Engineer: One isoleucine stands out on this target, a nuclease: it sits in a strand, oily, with charged residues close by. The binder is a 63-residue minibinder.

Target sequence: MYEYQARLMNVVDGDTFDVTVDLGFRIHREIRLRLGGIDTHETHGVPKDSEEYQKGMEEKQFVETWFENVGPDEQEWPFVIRTEKTGKFGRYIAEVERKADGGILNDDLVTEFGDEIRYPE
Starting binder: SNNMSPAEIERRIEALRRIAIGLVRQLKDYHRNGIKSEGDQEDFDMLEAMLKNKLAAMRALAQ

The predicted pose of the binder on its target:
């Protein structure tokens, strides 16, 4: 399992994010992450008055707040991602840790939403 | 803090159990549909590694 320091670029939805990772030697790479073990509700391609959209936006807002909670000290690299991918293709299935408190986003989402998190069939 | 209450330990174990169920469901999807690419194999390996880690963490908290 590989570990990279990271900072957030964009939250796509509750389980998908764009991050910048630090590879060392002043080399950075932009990658898309997918949280392992979670399948949040969709916020794209669904009606905005649907339960799917409403739950997806709640999950997305929780995640946005989670990424903002980086502690009082300014950190250039507030997060750590863990993955088995070596960077060959598109999205990376990952676990995301917040350095400030050691929180794991994958676990914190399940703690917050419980049975309301959609699981893969 | 490093000193978790019994109630906090139980909440932690429950959260780990729920994420492990999600990981198992994702792994079953690969089993059902097959691994069709190098990317699928890497995704499967990550999910499996995560599951092993969550199960180990649950055992450590339980004892």
């Amino acid at each position: 399992m590989y570990e990279y320091q990271a900072r957030l670029m964009n939250v796509v939805d509750g389980d998908t994010f764009d991050v910048t990772v630090d590879l060392g030697f002043r080399i950075h790479r932009e990658i898309r992450l997918r949280l392992g073990g979670i399948d949040t509700h969709e916020t794209h391609g669904v009606p905005k008055d649907s339960e799917e959209y409403q739950k997806g936006m709640e999950e997305k807002q929780f995640v946005e707040t989670w990424f903002e909670n980086v502690g009082p000290d300014e950190q250039e690299w507030p997060f750590v991602i863990r993955t088995e991918k070596t960077g060959k293709f598109g999205r990376y299935i990952a676990e995301v840790e917040r350095k400030a408190d050691g929180g794991i986003l994958n676990d914190d989402l399940v703690t917050e939403f419980g049975d309301e998190i959609r699981y893969p069939e | 803090s490093n000193n978790m209450s019994p109630a906090e330990i139980e909440r932690r174990i429950e959260a780990l159990r729920r994420i492990a169920i999600g990981l198992v469901r994702q792994l079953k999807d690969y089993h059902r549909n097959g691994i069709k690419s190098e990317g699928d194999q890497e995704d499967f390996d990550m999910l499996e590694a995560m599951l092993k880690n969550k199960l180990a963490a649950m055992r450590a908290l339980a004892q």

Analyst: That is I93, and three residues of the binder's helix 2 meet it: D43, M46 and L47. Helix 1 covers G36, G37, V110 and Y119. Every structure and ranking we discuss comes from a prediction model, not from a measurement.

Engineer: The first candidate is R18W+M50Q. In helix 1, R18 packs against V110 and G114 and forms a salt bridge with D115. In helix 2, M50 packs on G36.

Analyst: It ranks far lower than the starting design, which stays the current lead. The model settles on no reliable pose, so there are no new contacts to read. Perhaps W is too bulky at 18, or Q too polar at 50; the pair can't be separated.

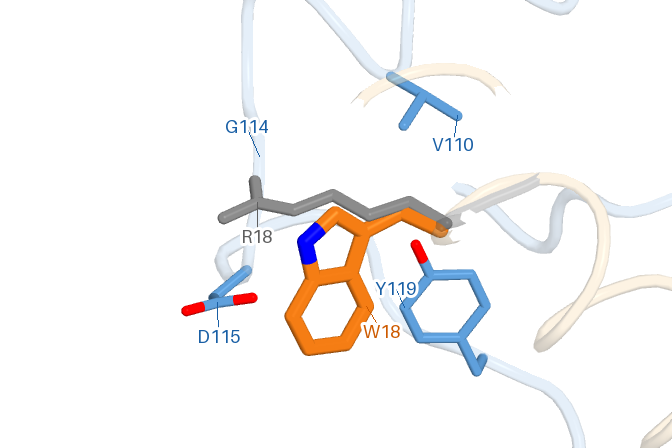
R18W laid onto the earlier pose, near V110, G114, D115 and Y119; old side chain gray, new one orange, target residues blue. The close-ups each come from a single predicted structure, whose polar contacts are dashed; the description keeps to bonds found in a majority of the models.

Engineer: Next, L23S+M46V+A49R. L23 in helix 1 packs on G36 and G37. M46 in helix 2 covers M1, T83, E84, I93 and A94, while its neighbor A49 only grazes M1 and E84.

Analyst: This candidate is predicted to weaken binding severely, and the lead stands. Again no trustworthy pose emerges. S and V are both smaller than what they replace, so lost oily contact is a plausible cause, though not an isolated one.

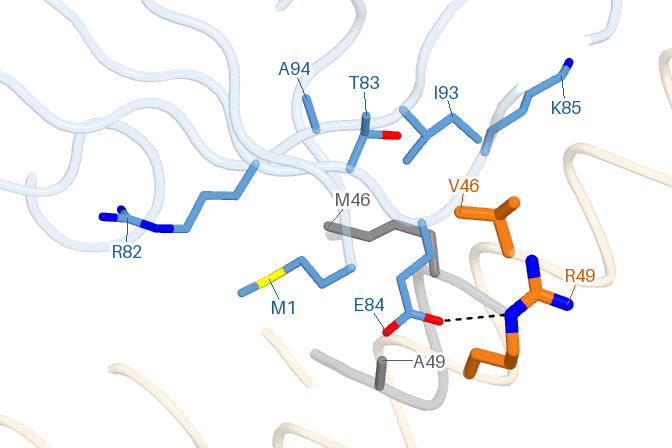
M46V and A49R near M1, R82, T83, E84, K85, I93 and A94.

Engineer: What about A15G+R18H+L47P? A15 lightly touches V110 and T111, R18 has its D115 salt bridge and its packing, and L47 packs on I93.

Analyst: It underperforms the current lead in silico, so nothing carries forward. The pose is too uncertain to give contacts. P commonly disrupts helices, and position 47 lies within helix 2, so that mutation is a reasonable suspect.

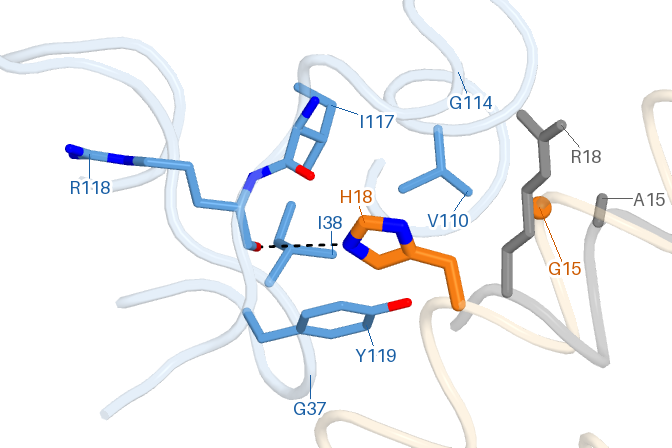
R18H and A15G near G37, I38, V110, G114, I117, R118 and Y119.

Engineer: Then R25A+L47E. R25, in helix 1, packs on Y119; L47 is the I93 contact again.

Analyst: It ranks far lower, and the lead is unchanged. No dependable pose is available. E would put a charge where an oily side chain met I93, and A is too short to replace much of R25; either could contribute.

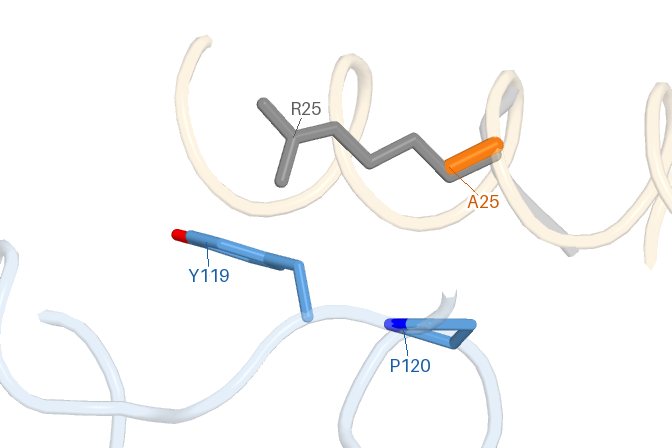
R25A laid onto the earlier pose, near Y119 and P120.

Engineer: A49R returns, now as A49R+A57E. A49 barely reaches M1 and E84, and A57, also in helix 2, has no steady contact.

Analyst: This one outperforms the lead in silico and replaces it. R49 packs on M1 and forms a salt bridge with E84, a sensible match of opposite charges. E57 still touches nothing steadily, while Q26 gains a hydrogen bond to the backbone of I38. The share due to each mutation is unknown.

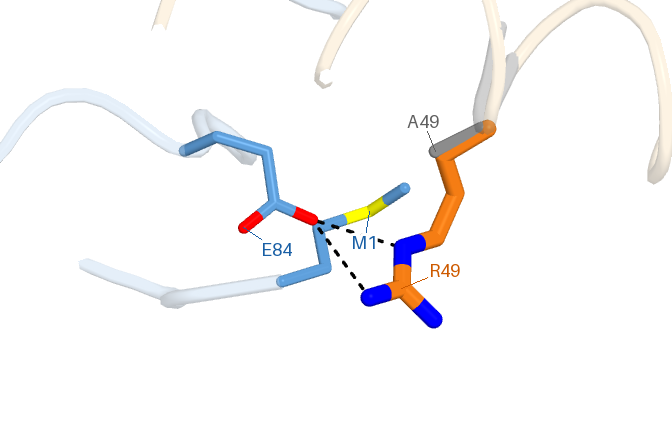
A49R near M1 and E84.

Engineer: With R49 and E57 carried forward, consider R12K+I19V+M50L. R12 holds a salt bridge with D107, I19 packs on G37, I38, N106 and V110, and M50 packs on G36.

Analyst: It ranks lower, so the lead stays. K12 keeps the salt bridge, but V19 retains only V110, and L50 packs on E95 instead of G36. E57 also comes near D107, another negative charge. The smaller V probably fills less of the space at 19.

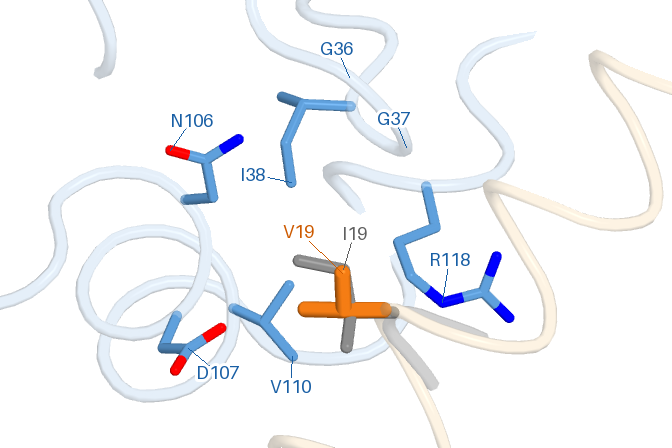
I19V near G36, G37, I38, N106, D107, V110 and R118.

Engineer: How does L23S+M46F do? L23 packs on G36 and G37; M46 spans M1, R82, T83, E84, I93 and A94.

Analyst: It is predicted to weaken binding, and the lead holds. F46 keeps all those contacts and adds E95, and E42 now packs on E84. S23, though, only brushes G37. The loss of an oily side chain there may outweigh the gains, but F46 isn't cleared.

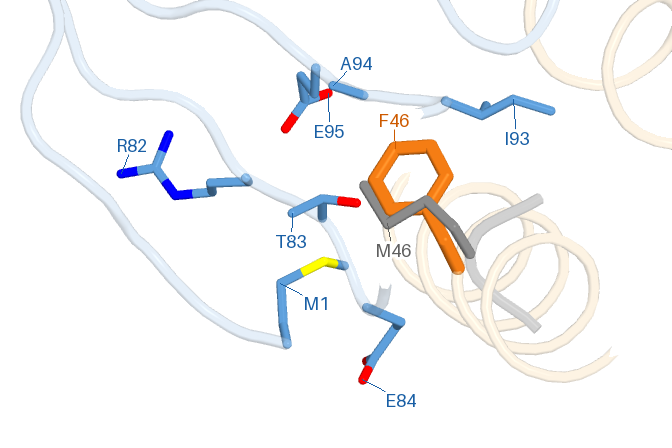
M46F near M1, R82, T83, E84, I93, A94 and E95.

Engineer: Next is E10A+I19V+M50L. E10, in helix 1, has no steady contact; I19 and M50 have the contacts I gave before.

Analyst: The candidate underperforms in silico and is set aside. V19 again keeps only V110, L50 packs on both G36 and E95, and A10 touches nothing steadily. R12 packs on D107, which E57 also approaches. Once more, the smaller side chain at 19 is a likely weakness.

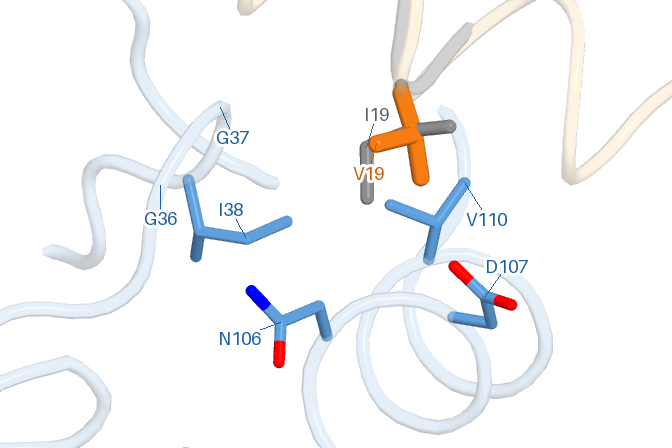
I19V near G36, G37, I38, N106, D107 and V110.

Engineer: M46V+K52A is simpler. M46 has its broad set of contacts around I93, and K52, in helix 2, has none that are steady.

Analyst: It ranks far lower than the lead, which remains. The model finds no reliable pose. Since K52 had little to lose at the interface, the shorter V46 is the likelier culprit, but this is only an inference.

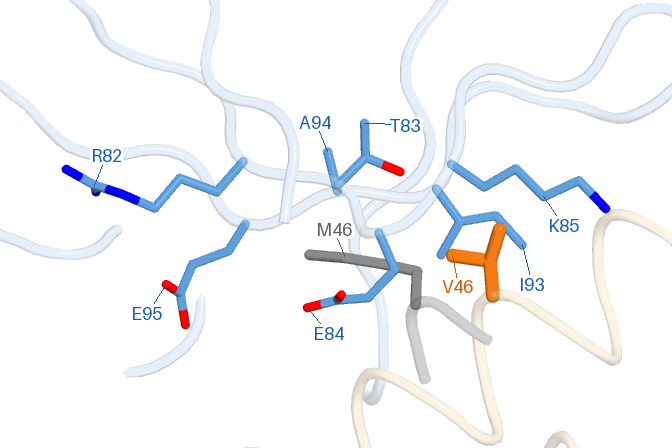
M46V near R82, T83, E84, K85, I93, A94 and E95.

Engineer: And A15S+R25M? A15 lightly touches V110 and T111, and R25 packs on Y119.

Analyst: Predicted binding weakens, and the lead is kept. Both new residues reproduce the old contacts, so the contacts don't explain the drop. M does lack the positive charge of R, which may matter.

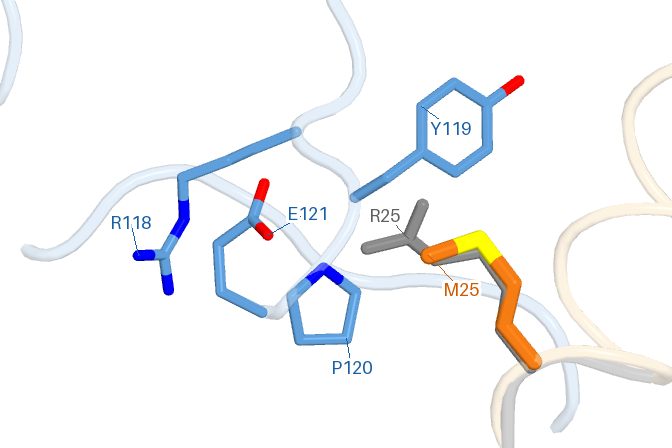
R25M near R118, Y119, P120 and E121.

Engineer: Now R18H+D43N+R49Q. R18 packs on V110 and pairs with D115. D43 packs on K85 and I93, with a salt bridge to K85 and a hydrogen bond to the backbone of I93. R49 packs on M1 and pairs with E84.

Analyst: It ranks higher and becomes the current lead. Three salt bridges disappear, and I19 no longer packs on N106. H18 still packs on V110, Q49 on M1, and N43 on I93, with hydrogen bonds to the backbone of R91 and I93. Neutral N43 may suit that strand, but the contacts don't fully explain the gain.

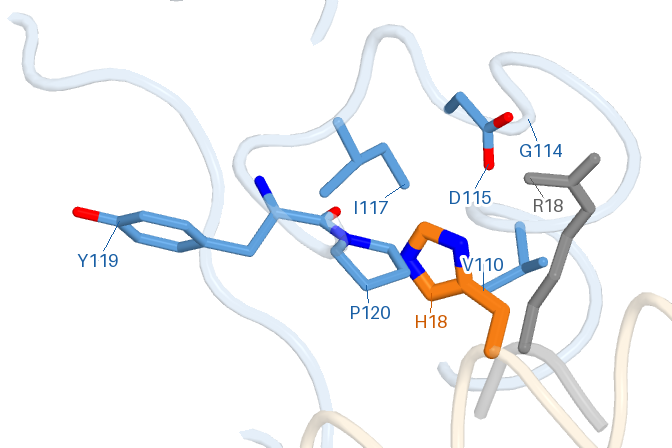
R18H near V110, G114, D115, I117, Y119 and P120.

Engineer: From that lead, R12H+I19R. R12 has its salt bridge with D107, and I19 packs on D107 and V110.

Analyst: This candidate ranks lower, and the lead survives. The binder adopts a different pose in which neither H12 nor R19 has a steady contact. A large charged side chain is probably a poor substitute for I beside V110.

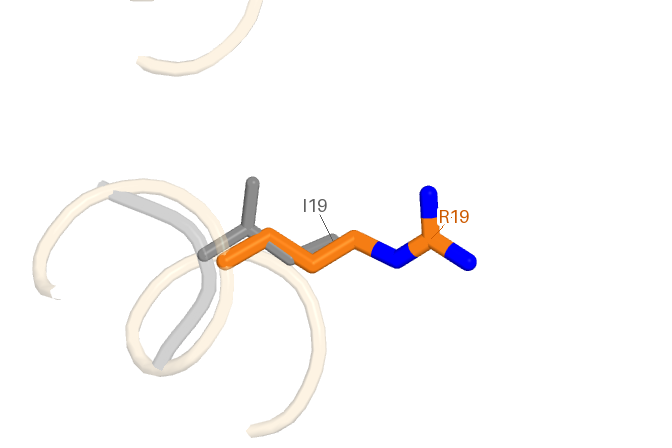
I19R with the old binder laid onto the new pose; no target residue is close enough to be drawn.

Engineer: H18R+M46V+Q49R restores two earlier residues. H18 packs on V110, Q49 on M1, and M46 has its usual wide contact.

Analyst: It is predicted to weaken binding greatly, so the lead stays. R18 and R49 recover their salt bridges with D115 and E84, and E42 gains one with K85. V46, however, keeps only T83, E84 and I93, and I19 loses D107. The shorter V may cost more than the charges return.

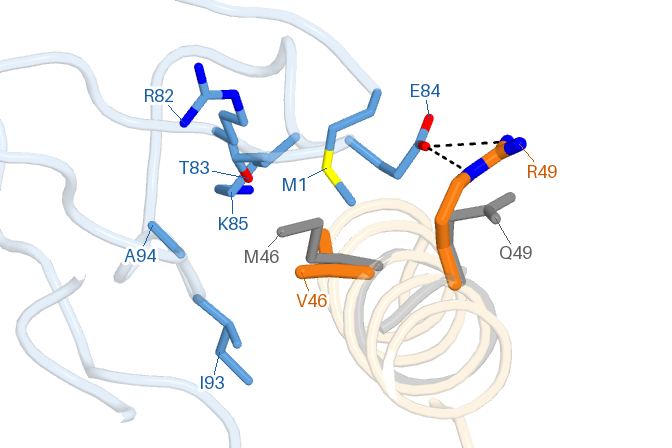
M46V and Q49R near M1, R82, T83, E84, K85, I93 and A94.

Engineer: What of N43L+L47V? N43 packs on I93 and hydrogen-bonds to the backbone of R91 and I93; L47 packs on I93.

Analyst: It falls far below the lead, which is retained. L43 packs on R91, Y92 and I93, and V47 still meets I93, but the pose shifts and E42 loses its hydrogen bonds to T86. L43 has no polar group to replace N43's hydrogen bonds, a likely part of the problem.

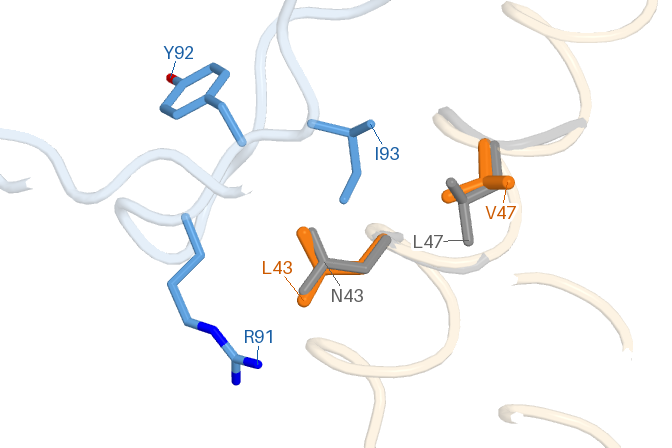
N43L and L47V near R91, Y92 and I93, with the old binder laid onto the new pose.

Engineer: Q26W+M46H next. Q26, in helix 1, packs on G36 and hydrogen-bonds to the backbone of L35 and G37. M46 is as before.

Analyst: It underperforms by a wide margin in silico; no change of lead. W26 packs on R34, G36, I93 and P120 without those hydrogen bonds. H46 gains one to the backbone of I93 but loses R82 and A94, and N43 loses both of its own. Bulky W probably fits poorly where Q sat.

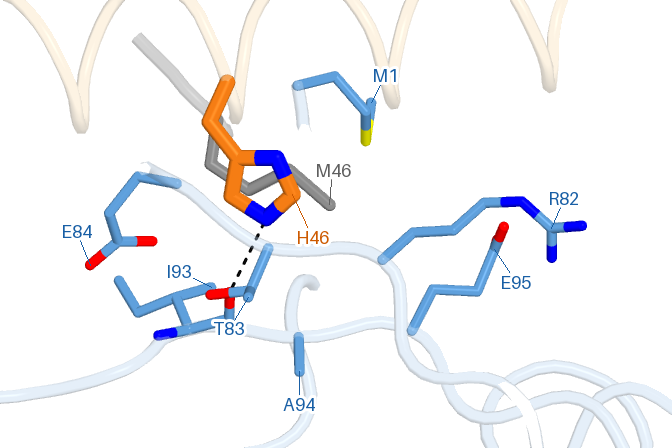
M46H near M1, R82, T83, E84, I93, A94 and E95.

Engineer: L23I+L47I looks gentle. L23 packs on G36 and G37, L47 on I93.

Analyst: Even so, it ranks far lower, and the lead holds. I47 still packs on I93, but I23 barely meets G37. I19 trades D107 for G37 and I38, and R25 nears R118, a like charge. I branches closer to the backbone than L, so shape may matter here.

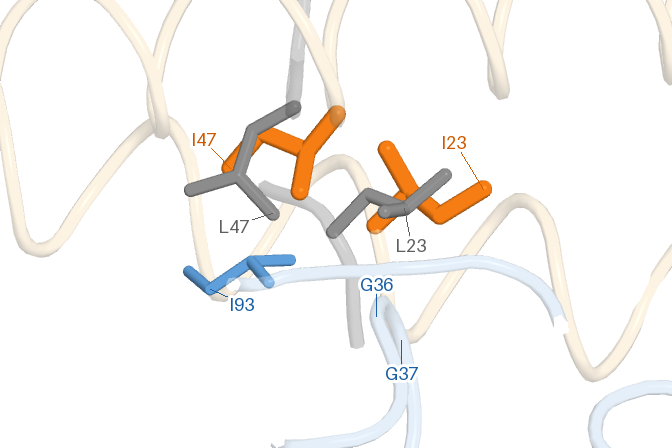
L47I and L23I near G36, G37 and I93.

Engineer: Consider D29A+E42A. D29, in helix 1, has no steady contact. E42, in helix 2, packs on K85 and T86 and hydrogen-bonds to T86, both backbone and side chain.

Analyst: It is predicted to strengthen binding and takes over as the lead. A42 packs on E84, K85 and T86 without the hydrogen bonds, and A29 lightly touches E121. Removing negative charges near E84 and E121 may ease repulsion, though the two mutations aren't separated.

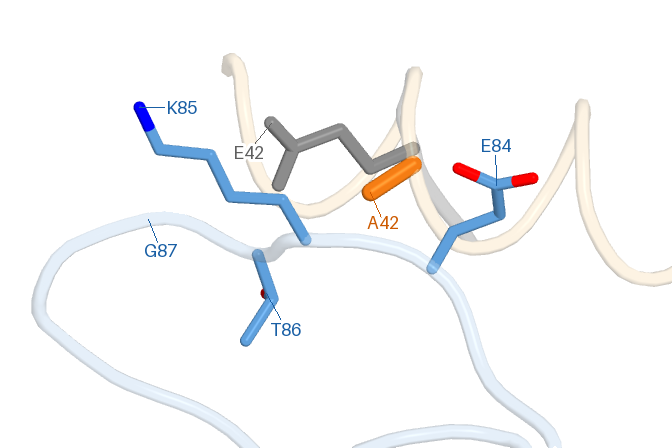
E42A near E84, K85, T86 and G87.

Engineer: And G22F+L23Q+M46Y? G22, in helix 1, grazes G37, Y119 and P120; L23 and M46 have their familiar contacts.

Analyst: It ranks far lower, leaving the lead in place. No believable pose results. F is far larger than G, so crowding is plausible, but Q23 and Y46 could equally be involved.

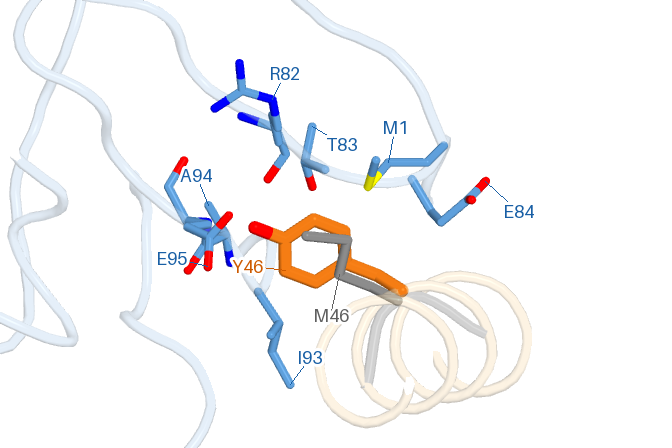
M46Y laid onto the earlier pose, near M1, R82, T83, E84, I93, A94 and E95.

Engineer: So which design finishes best?

Analyst: The one carrying R18H, D29A, E42A, D43N, A49Q and A57E. It ranks far higher than the start, with a confidently predicted interface.

Final binder: SNNMSPAEIERRIEALRHIAIGLVRQLKAYHRNGIKSEGDQANFDMLEQMLKNKLAEMRALAQ

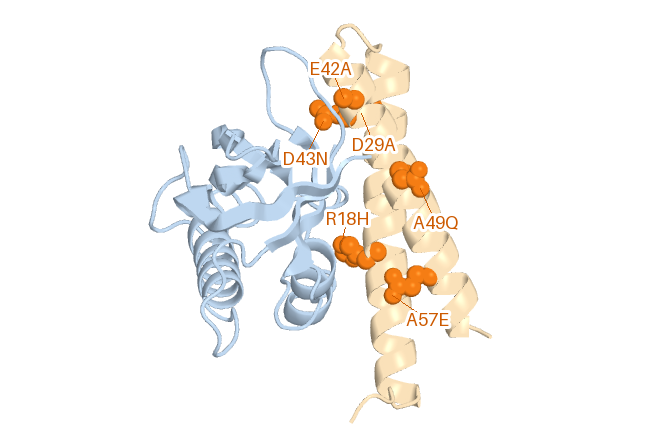
The whole final complex, target pale blue and binder pale orange, with side chains that differ from the start as orange spheres.

Engineer: What does this target want from a binder?

Analyst: The predictions favor long, flexible, oily M46 over I93 and its neighbors; V, F, H and Y all appear in lower-ranked candidates. They also favor L23 against G36 and G37, L47 on I93, and I19 by V110. Keep R25 at Y119 and Q26 at the G37 backbone. Each replacement there came with other mutations, so the blame stays shared.

At 43, a neutral side chain that can hydrogen-bond to the strand backbone looks better than an oily one. H18 and Q49 sit in the best design without the salt bridges R offered, so those pairings seem dispensable. R12 and K54 still face acidic D107, where positive charge makes sense.

Avoid P within helix 2, bulky side chains at tight spots such as 22 and 26, and needless negative charge near E84 or E121. E57 lies near D107, so that like-charge pair is an untested place to look next.